Minibinder design against an AAA+ ATPase domain-containing protein

The target was an AAA+ ATPase domain-containing protein from the Terrabacteria group, possibly just one domain of it.

Target sequence: MQTTPRGFVSGPKPCPHCGRVLQPLTADLNGREVFAGWEPCGCDGAAAARAEWEAERRRADEAASAASWERKLDASGIPPRFRDARHPWARRLAERIAAGDGLYLHGGNGTGKTTLACAAALICLRNGMSVRFAVATKLLDELREFGEAQRELLAALARCDLLVVDDLGKEGAATPRAAEKLFDLFNDRYNSQTLVHPRPFVVTSNFPRNEVAVRVSDGGSGVAIASRLRETTEAVLMDGDDWRIHGKN

Starting binder sequence: MEEDIFADGTYSEEFLEAFIRIVFEAFPEEEREEAKRIIYMAAESGNNELLVKYFKKMQKTDDKKERQKIFAEFVKKIRRENFGYFSRYFNR

Structure prediction before any mutation:
């Protein structure tokens, strides 16, 4: 005589799309196994159902936010010439950014750094992340000033989900004050991150992170900025035909 | 909807409550509601394997800081695996 099990999943079940037998997932709670859900099915029918679920939610969100897309795009500061940017790597970059990874895109002129950064930022923006784009030299010039406009700019850059800093190290050294404010911005983002809001950076530069210190500032603030970038970003070398992630310490 | 991508349209409330409990033990009170919402979002979007994997990892240690690190790694994977939905969920 067999007794019926109690308080636990009775066995595998068929996927409703392809009939493949799915195993239950379990966890141990103080010596007792508990049901924790079903394993996913990898069949085409399950994938299509997932895609329709995502598409329906995306359509609802887009309908609710259609009037705000132009506002989000304008607020982002992404230059008009990049607002239709596309790049083969942009989706992979956006996924890394969404995970919370900071990225430092470097390589020579004409390798597509800004196009890639903007293409990825547009994907992030369309998927519900707030984005701010700043050209490094203009940002450093604005940080040199005093007053409410500077404070408002810093607050906005500190709180957005993604901050893109374009073309870092292109011009001569910033003033010590501007460089210190940029370092403070990077620190504010790092120290204010939450599980929901990791506040990643994307930085573009012609120079590796080790060289950018002297190009941003010939004082201690440039070294501090470069050190923070090494701690919070992964370098991506762009050589025109290939994407490589450099995990150098 | 009539068709459910999660096979039977269920997730285990008992398991999720256990997951929430182990995370609450590791996090200060002001972060708990956010963590709970992440756990439910992950269950709603079909991340049961990740939920089980990271629950088991957290069970292997009593150290609160290590549990916080494990949960942060879980959330990082959830953000990546549910790109778009994660951000929209928290901006509703």
């Amino acid at each position: 005589m067999q007794t019926t099990p109690r308080g636990f999943v009775s066995g595998p079940k068929p996927c409703p799309h392809c009939g493949r037998v799915l195993q239950p997932l379990t966890a141990d709670l103080n010596g007792r196994e508990v049901f924790a859900g079903w394993e996913p099915c990898g069949c085409d029918g399950a994938a299509a159902a997932r895609a329709e679920w995502e598409a329906e939610r995306r359509r609802a969100d887009e309908a609710a936010s259609a009037a705000s897309w132009e506002r989000k795009l304008d607020a982002s500061g992404i230059p008009p010439r990049f607002r239709d940017a596309r790049h083969p790597w942009a989706r992979r970059l956006a996924e890394r950014i969404a995970a919370g990874d900071g990225l430092y895109l470097h390589g020579g002129n004409g390798t597509g750094k800004t196009t890639l950064a903007c293409a990825a930022a547009l994907i992030c923006l369309r998927n519900g992340m707030s984005v701010r784009f700043a050209v490094a030299t203009k940002l450093l010039d604005e940080l040199r000033e005093f007053g409410e406009a500077q404070r408002e700019l810093l607050a906005a850059l500190a709180r957005c989900d993604l901050l893109v800093v374009d073309d870092l190290g292109k011009e001569g050294a910033a003033t010590p004050r501007a460089a210190e404010k940029l370092f403070d911005l990077f620190n504010d983002r790092y120290n204010s991150q939450t599980l929901v809001h990791p506040r990643p950076f994307v930085v573009t530069s012609n120079f590796p992170r080790n060289e950018v210190a002297v190009r941003v500032s010939d004082g201690g603030s440039g070294v501090a900025i470069a050190s923070r970038l090494r701690e919070t970003t992964e370098a991506v070398l762009m050589d025109g035909d290939d994407w490589r992630i450099h995990g150098k310490n | 909807m009539e068709e459910d991508i999660f096979a039977d349209g269920t997730y285990s409330e008992e398991f999720l409550e256990a997951f929430i409990r182990i995370v609450f033990e590791a996090f200060p009170e002001e972060e708990r509601e956010e963590a709970k919402r992440i756990i439910y979002m992950a269950a709603e979007s079909g991340n049961n394997e990740l939920l089980v994997k990271y629950f088991k990892k957290m069970q292997k240690t009593d150290d609160k800081k290590e549990r916080q690190k494990i949960f942060a790694e879980f959330v990082k994977k959830i953000r990546r695996e549910n790109f778009g939905y994660f951000s929209r969920y928290f901006n509703r």

All structures and binding effects described here are computed predictions rather than measurements.

Candidate 1. I38W+N48V+R79F+F86I changed binder Ile38, which packed against target Leu195 and Val196; Asn48, which grazed the target near Ala36; Arg79, which hydrogen-bonded to the backbone of Ala98, Ala99 and Leu195; and Phe86, which touched Val196. The candidate ranked far lower than the start. The binder shifted, and of the new side chains only Val48 held a contact, with target Ala36. Losing both nonpolar packing and hydrogen bonds probably mattered, though no single mutation could be blamed.

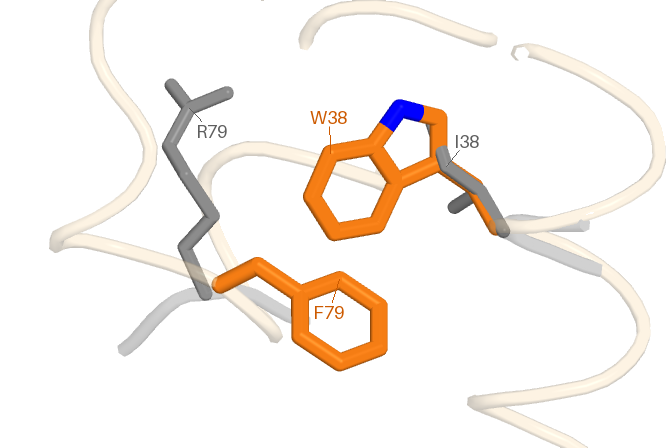
R79F and I38W, with the old binder overlaid on the new pose, old side chains gray and new ones orange; target residues, blue in close-ups, are too distant to appear here. Throughout, dashed lines are the polar contacts of just the one model drawn; only those that persist from model to model count as bonds in the text.

Candidate 2. R88H replaced a binder arginine that lay against target Arg58, formed a salt bridge with Asp61 and hydrogen-bonded to Asn127. It was predicted to be severely damaging. His88 found no lasting partner, and the pose moved, taking binder Ile38, Phe71 and Val75 off target Leu195. In this sequence, the arginine may have helped hold the binder in position.

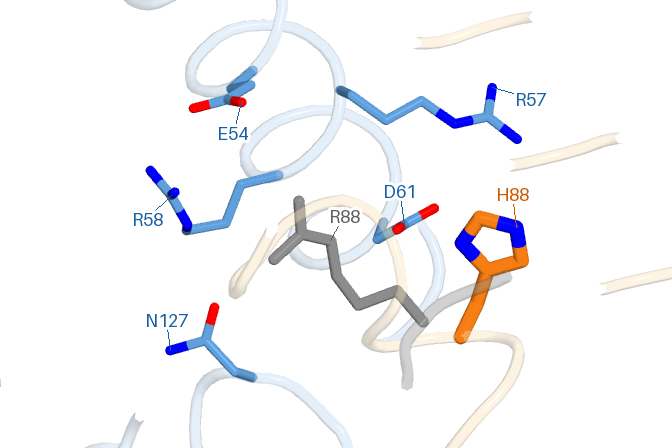
R88H with target Glu54, Arg57, Arg58, Asp61 and Asn127.

Candidate 3. E14W+G46Q+V52F+R88E altered binder Glu14, salt-bridged to target Arg32; Gly46, at the fringe of Arg50; Val52, packed against Leu25; and Arg88, paired with Asp61. This combination ranked far below the start, and no reliable binding pose emerged. Removing salt bridges and putting a negative charge near target Asp61 were plausible, but unseparated, causes.

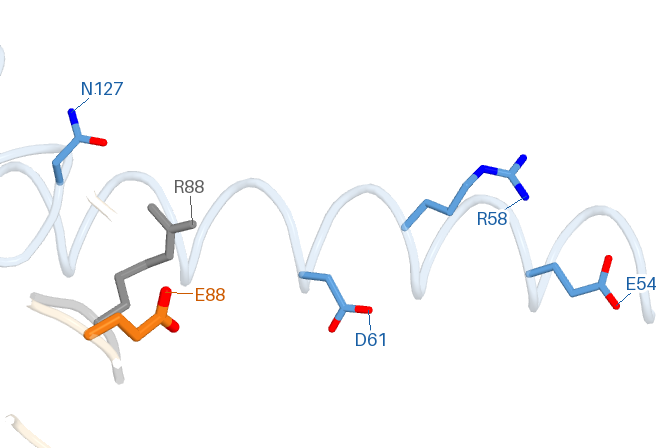
R88E with target Glu54, Arg58, Asp61 and Asn127.

Candidate 4. F83A trimmed a binder loop residue that sat among target Arg91, Ala94, Glu95, Ala98, Ile123, Cys124 and Asn127. The mutation was predicted to be damaging. Ala83 only brushed target Ala98 and Asn127, suggesting that a methyl group left empty much of the space the aromatic ring had filled.

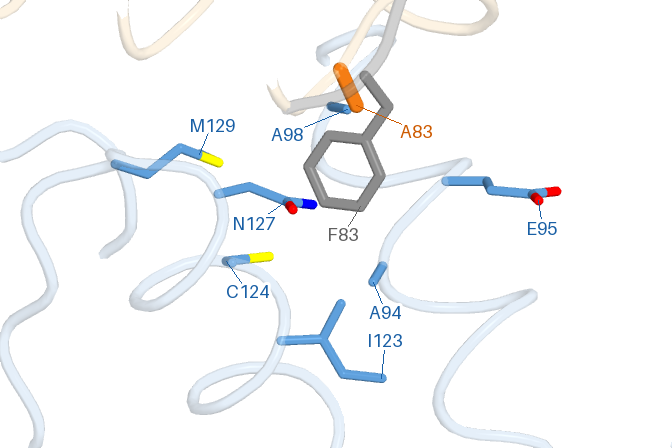
F83A with target Ala94, Glu95, Ala98, Ile123, Cys124, Asn127 and Met129.

Candidate 5. F6Y+F27R+R79K+F86N changed binder Phe6, which skimmed target Trp38 and Arg50; Phe27 and Phe86, which rested on Leu195 and Val196, respectively; and the backbone-binding Arg79. The result ranked far lower and could not be placed confidently on the target. Polar side chains probably suited the nonpolar patch poorly, and lysine cannot reproduce arginine's spread of hydrogen bonds, but these effects were not tested apart here.

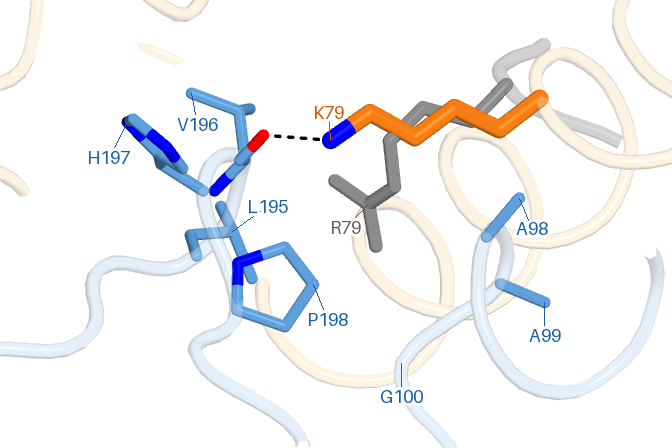
R79K with target Ala98 to Gly100 and Leu195 to Pro198.

Candidate 6. G46E added a side chain to the binder loop glycine that just reached target Arg50. The predicted damage was large. Glu46 formed no salt bridge with that arginine, and the binder shifted, with Ile38, Phe71 and Val75 leaving target Leu195. The local contacts did not explain this; perhaps the loop needed glycine's backbone freedom.

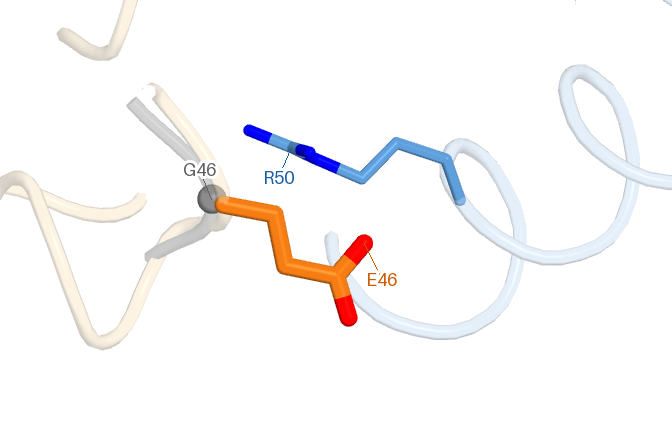
G46E with target Arg50.

Candidate 7. E34V replaced a glutamate in the binder's second helix that packed against target Val196. It ranked far below the starting design. Val34 still touched target Val196, but binder Ile38 and Val75 lost Leu195. Valine is short, branched and less favorable in helices, so it may have disturbed the neighboring packing.

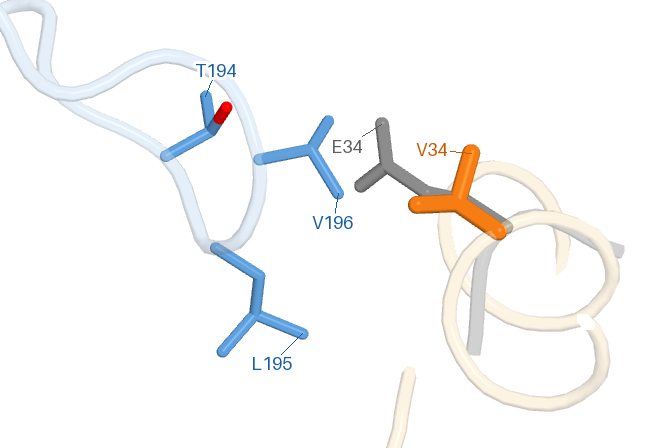
E34V with target Thr194, Leu195 and Val196.

Candidate 8. I5K+F27M+E34A+F86Y changed binder Ile5, which lay against target Ala49 and Trp53, along with Phe27 on Leu195, and Glu34 and Phe86 on Val196. Together they were predicted to be highly damaging. In a shifted pose, the Lys5 backbone hydrogen-bonded to target Trp53 and Met27 kept Leu195, but Ala34 scarcely reached Val196 and Tyr86 had no stable contact. Thinner packing around target Val196 may have contributed.

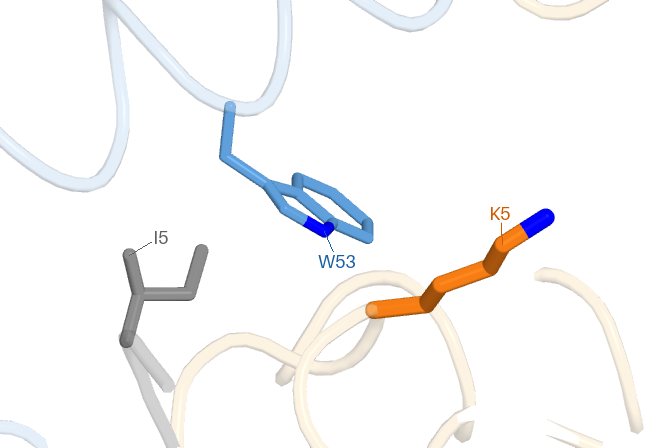
I5K with target Trp53, the old binder overlaid on the new pose.

Candidate 9. E30R+E31L+N82H+S87T changed binder Glu30 and Glu31, neither in regular contact with the target; Asn82, hydrogen-bonded to target Arg50; and Ser87, which touched Gly128. The candidate ranked higher and became the best design so far, carrying all four mutations forward. Leu31 packed against target Thr194, Thr87 kept Gly128, His82 only grazed Arg50, and Arg30 stayed clear. Binder Glu34 also gained a hydrogen bond to the target's Leu195 backbone. A better fit to this target loop could explain the gain, although no mutation was isolated.

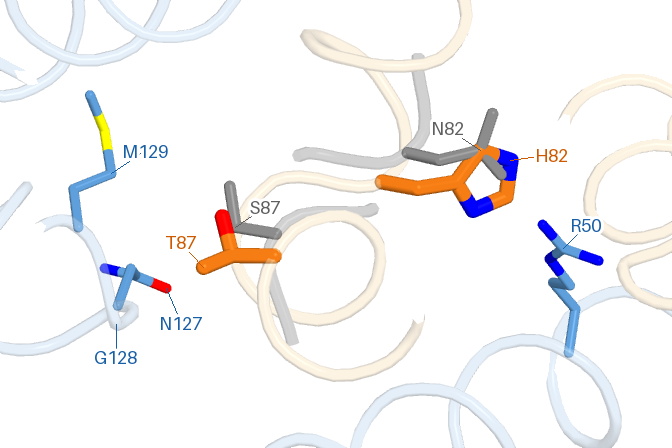
S87T and N82H with target Arg50, Asn127, Gly128 and Met129.

Candidate 10. F15W enlarged a ring in the binder's first helix that rested on target Ala27 and Ala36. It was predicted to be tolerated, ranking about level with the best design so far, and was not kept. Trp15 covered the same alanines while nearby contacts rearranged, so this strand surface apparently had room for the larger ring without rewarding it.

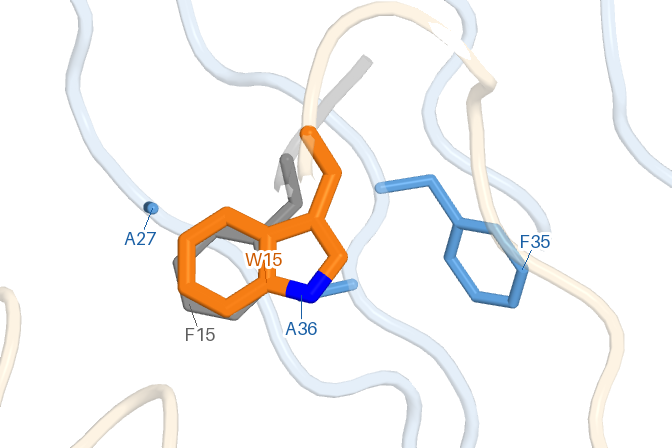
F15W with target Ala27, Phe35 and Ala36.

Candidate 11. E34K reversed the charge of binder Glu34, which by now hydrogen-bonded to target Thr194 and the backbone of Leu195 and Val196. The ranking fell far below the best design so far, and the prediction settled on no trustworthy pose. Lysine's side chain cannot accept hydrogen bonds as a carboxylate does, which probably undid the fit to this loop.

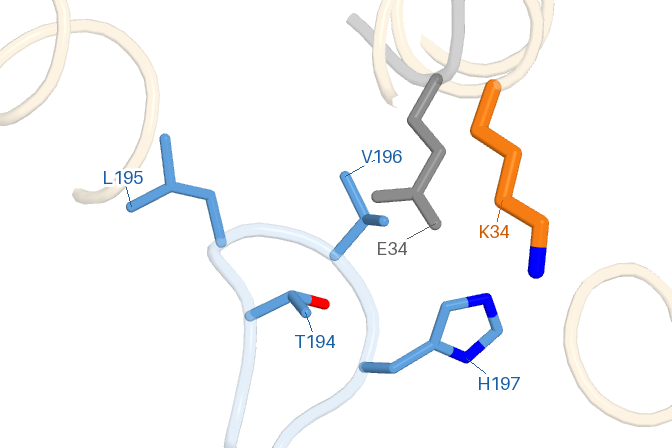
E34K with target Thr194, Leu195, Val196 and His197.

Candidate 12. D8N neutralized a binder loop aspartate that touched target Pro40 in the best design so far. The mutation was predicted to be tolerated, leaving the ranking essentially unchanged, and was not adopted. Asn8 made only glancing contact with target Pro40 and Arg50, suggesting that the charge mattered little in this design.

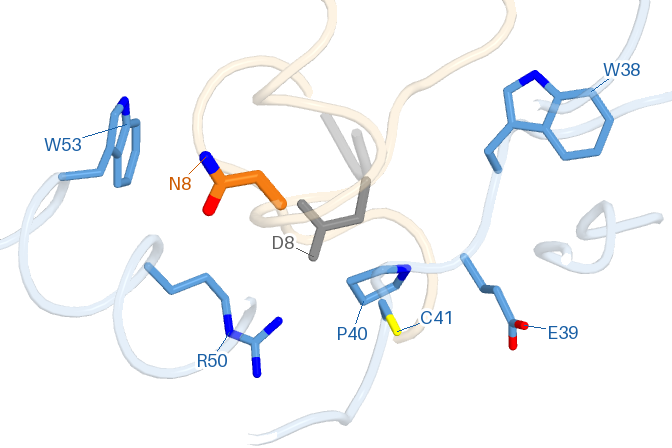
D8N with target Trp38 to Cys41, Arg50 and Trp53.

Candidate 13. V75D introduced an acid into the binder's fourth helix, where Val75 packed against target Leu195. This candidate ranked far lower, with no dependable pose. Burying a charge against leucine costs it its surrounding water and offers no partner in return, a likely reason for the drop.

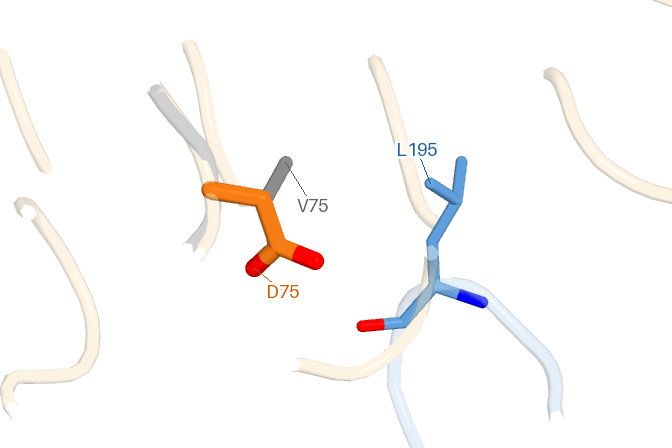
V75D with target Leu195, the variant overlaid on the earlier design's pose.

Candidate 14. F86N, now on its own, replaced the binder ring that lay on target Val196. It was predicted to be very damaging, and the complex could not be modelled with confidence. A small polar amide probably could not replace the ring's nonpolar packing. Isoleucine and tyrosine had also lost this contact, though alongside other mutations.

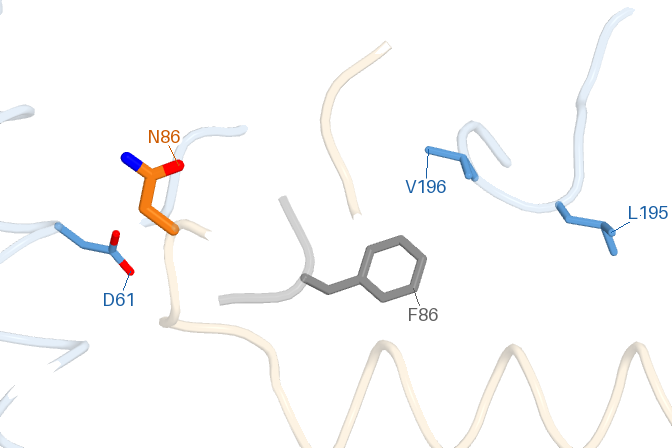
F86N with target Asp61, Leu195 and Val196, the variant overlaid on the earlier design's pose.

Candidate 15. R88H was tried again, this time on the best design so far, where binder Arg88 still formed a salt bridge with target Asp61 but no longer reached Arg58 or Asn127. It was predicted to be advantageous and was kept. His88 packed against target Arg58 and Asp61, binder His82 hydrogen-bonded to Glu54, and Tyr85 gained Glu54 and Arg58. The contrast with candidate 2 suggested that the mutations from candidate 9 had let a compact ring settle against this target helix.

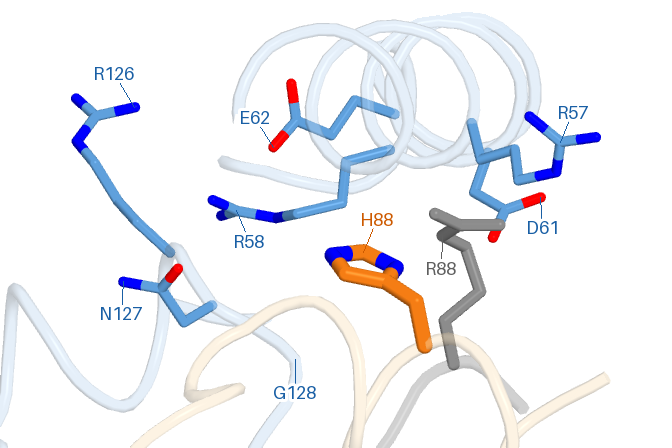
R88H with target Arg57, Arg58, Asp61, Glu62, Arg126, Asn127 and Gly128.

The best design overall carried E30R+E31L+N82H+S87T+R88H. It ranked far higher than the start and had a confidently predicted interface.

Final binder sequence: MEEDIFADGTYSEEFLEAFIRIVFEAFPERLREEAKRIIYMAAESGNNELLVKYFKKMQKTDDKKERQKIFAEFVKKIRREHFGYFTHYFNR

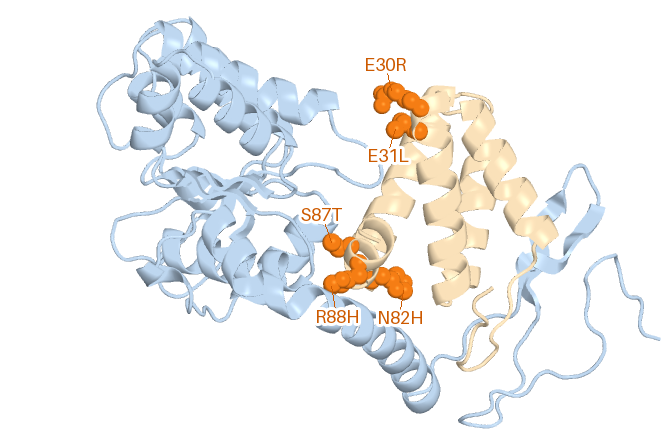
The whole final complex, with the target pale blue, the binder pale orange and side chains that differ from the start as orange spheres.

Above all, the predictions favored a close fit around the target's Thr194 to Val196 loop. Binder Phe27, Leu31, Ile38, Phe71, Val75, Phe86 and Phe90 supplied nonpolar packing there, while Glu34 and Arg79 supplied hydrogen bonds to the target backbone. They also favored a large ring at binder position 83, between the target helices bearing Ala98 and Ile123. Either phenylalanine or tryptophan suited binder position 15, over target Ala27 and Ala36. Along the target helix from Glu54 to Asp61, the final design used His82, Tyr85 and His88, with Arg92 forming a salt bridge to Asp61; histidine at 88 was favored only once the earlier mutations were in place. The changes to avoid, according to the predictions, were aspartate at binder position 75, asparagine at 86, alanine at 83, valine or lysine at 34, and glutamate in place of Gly46.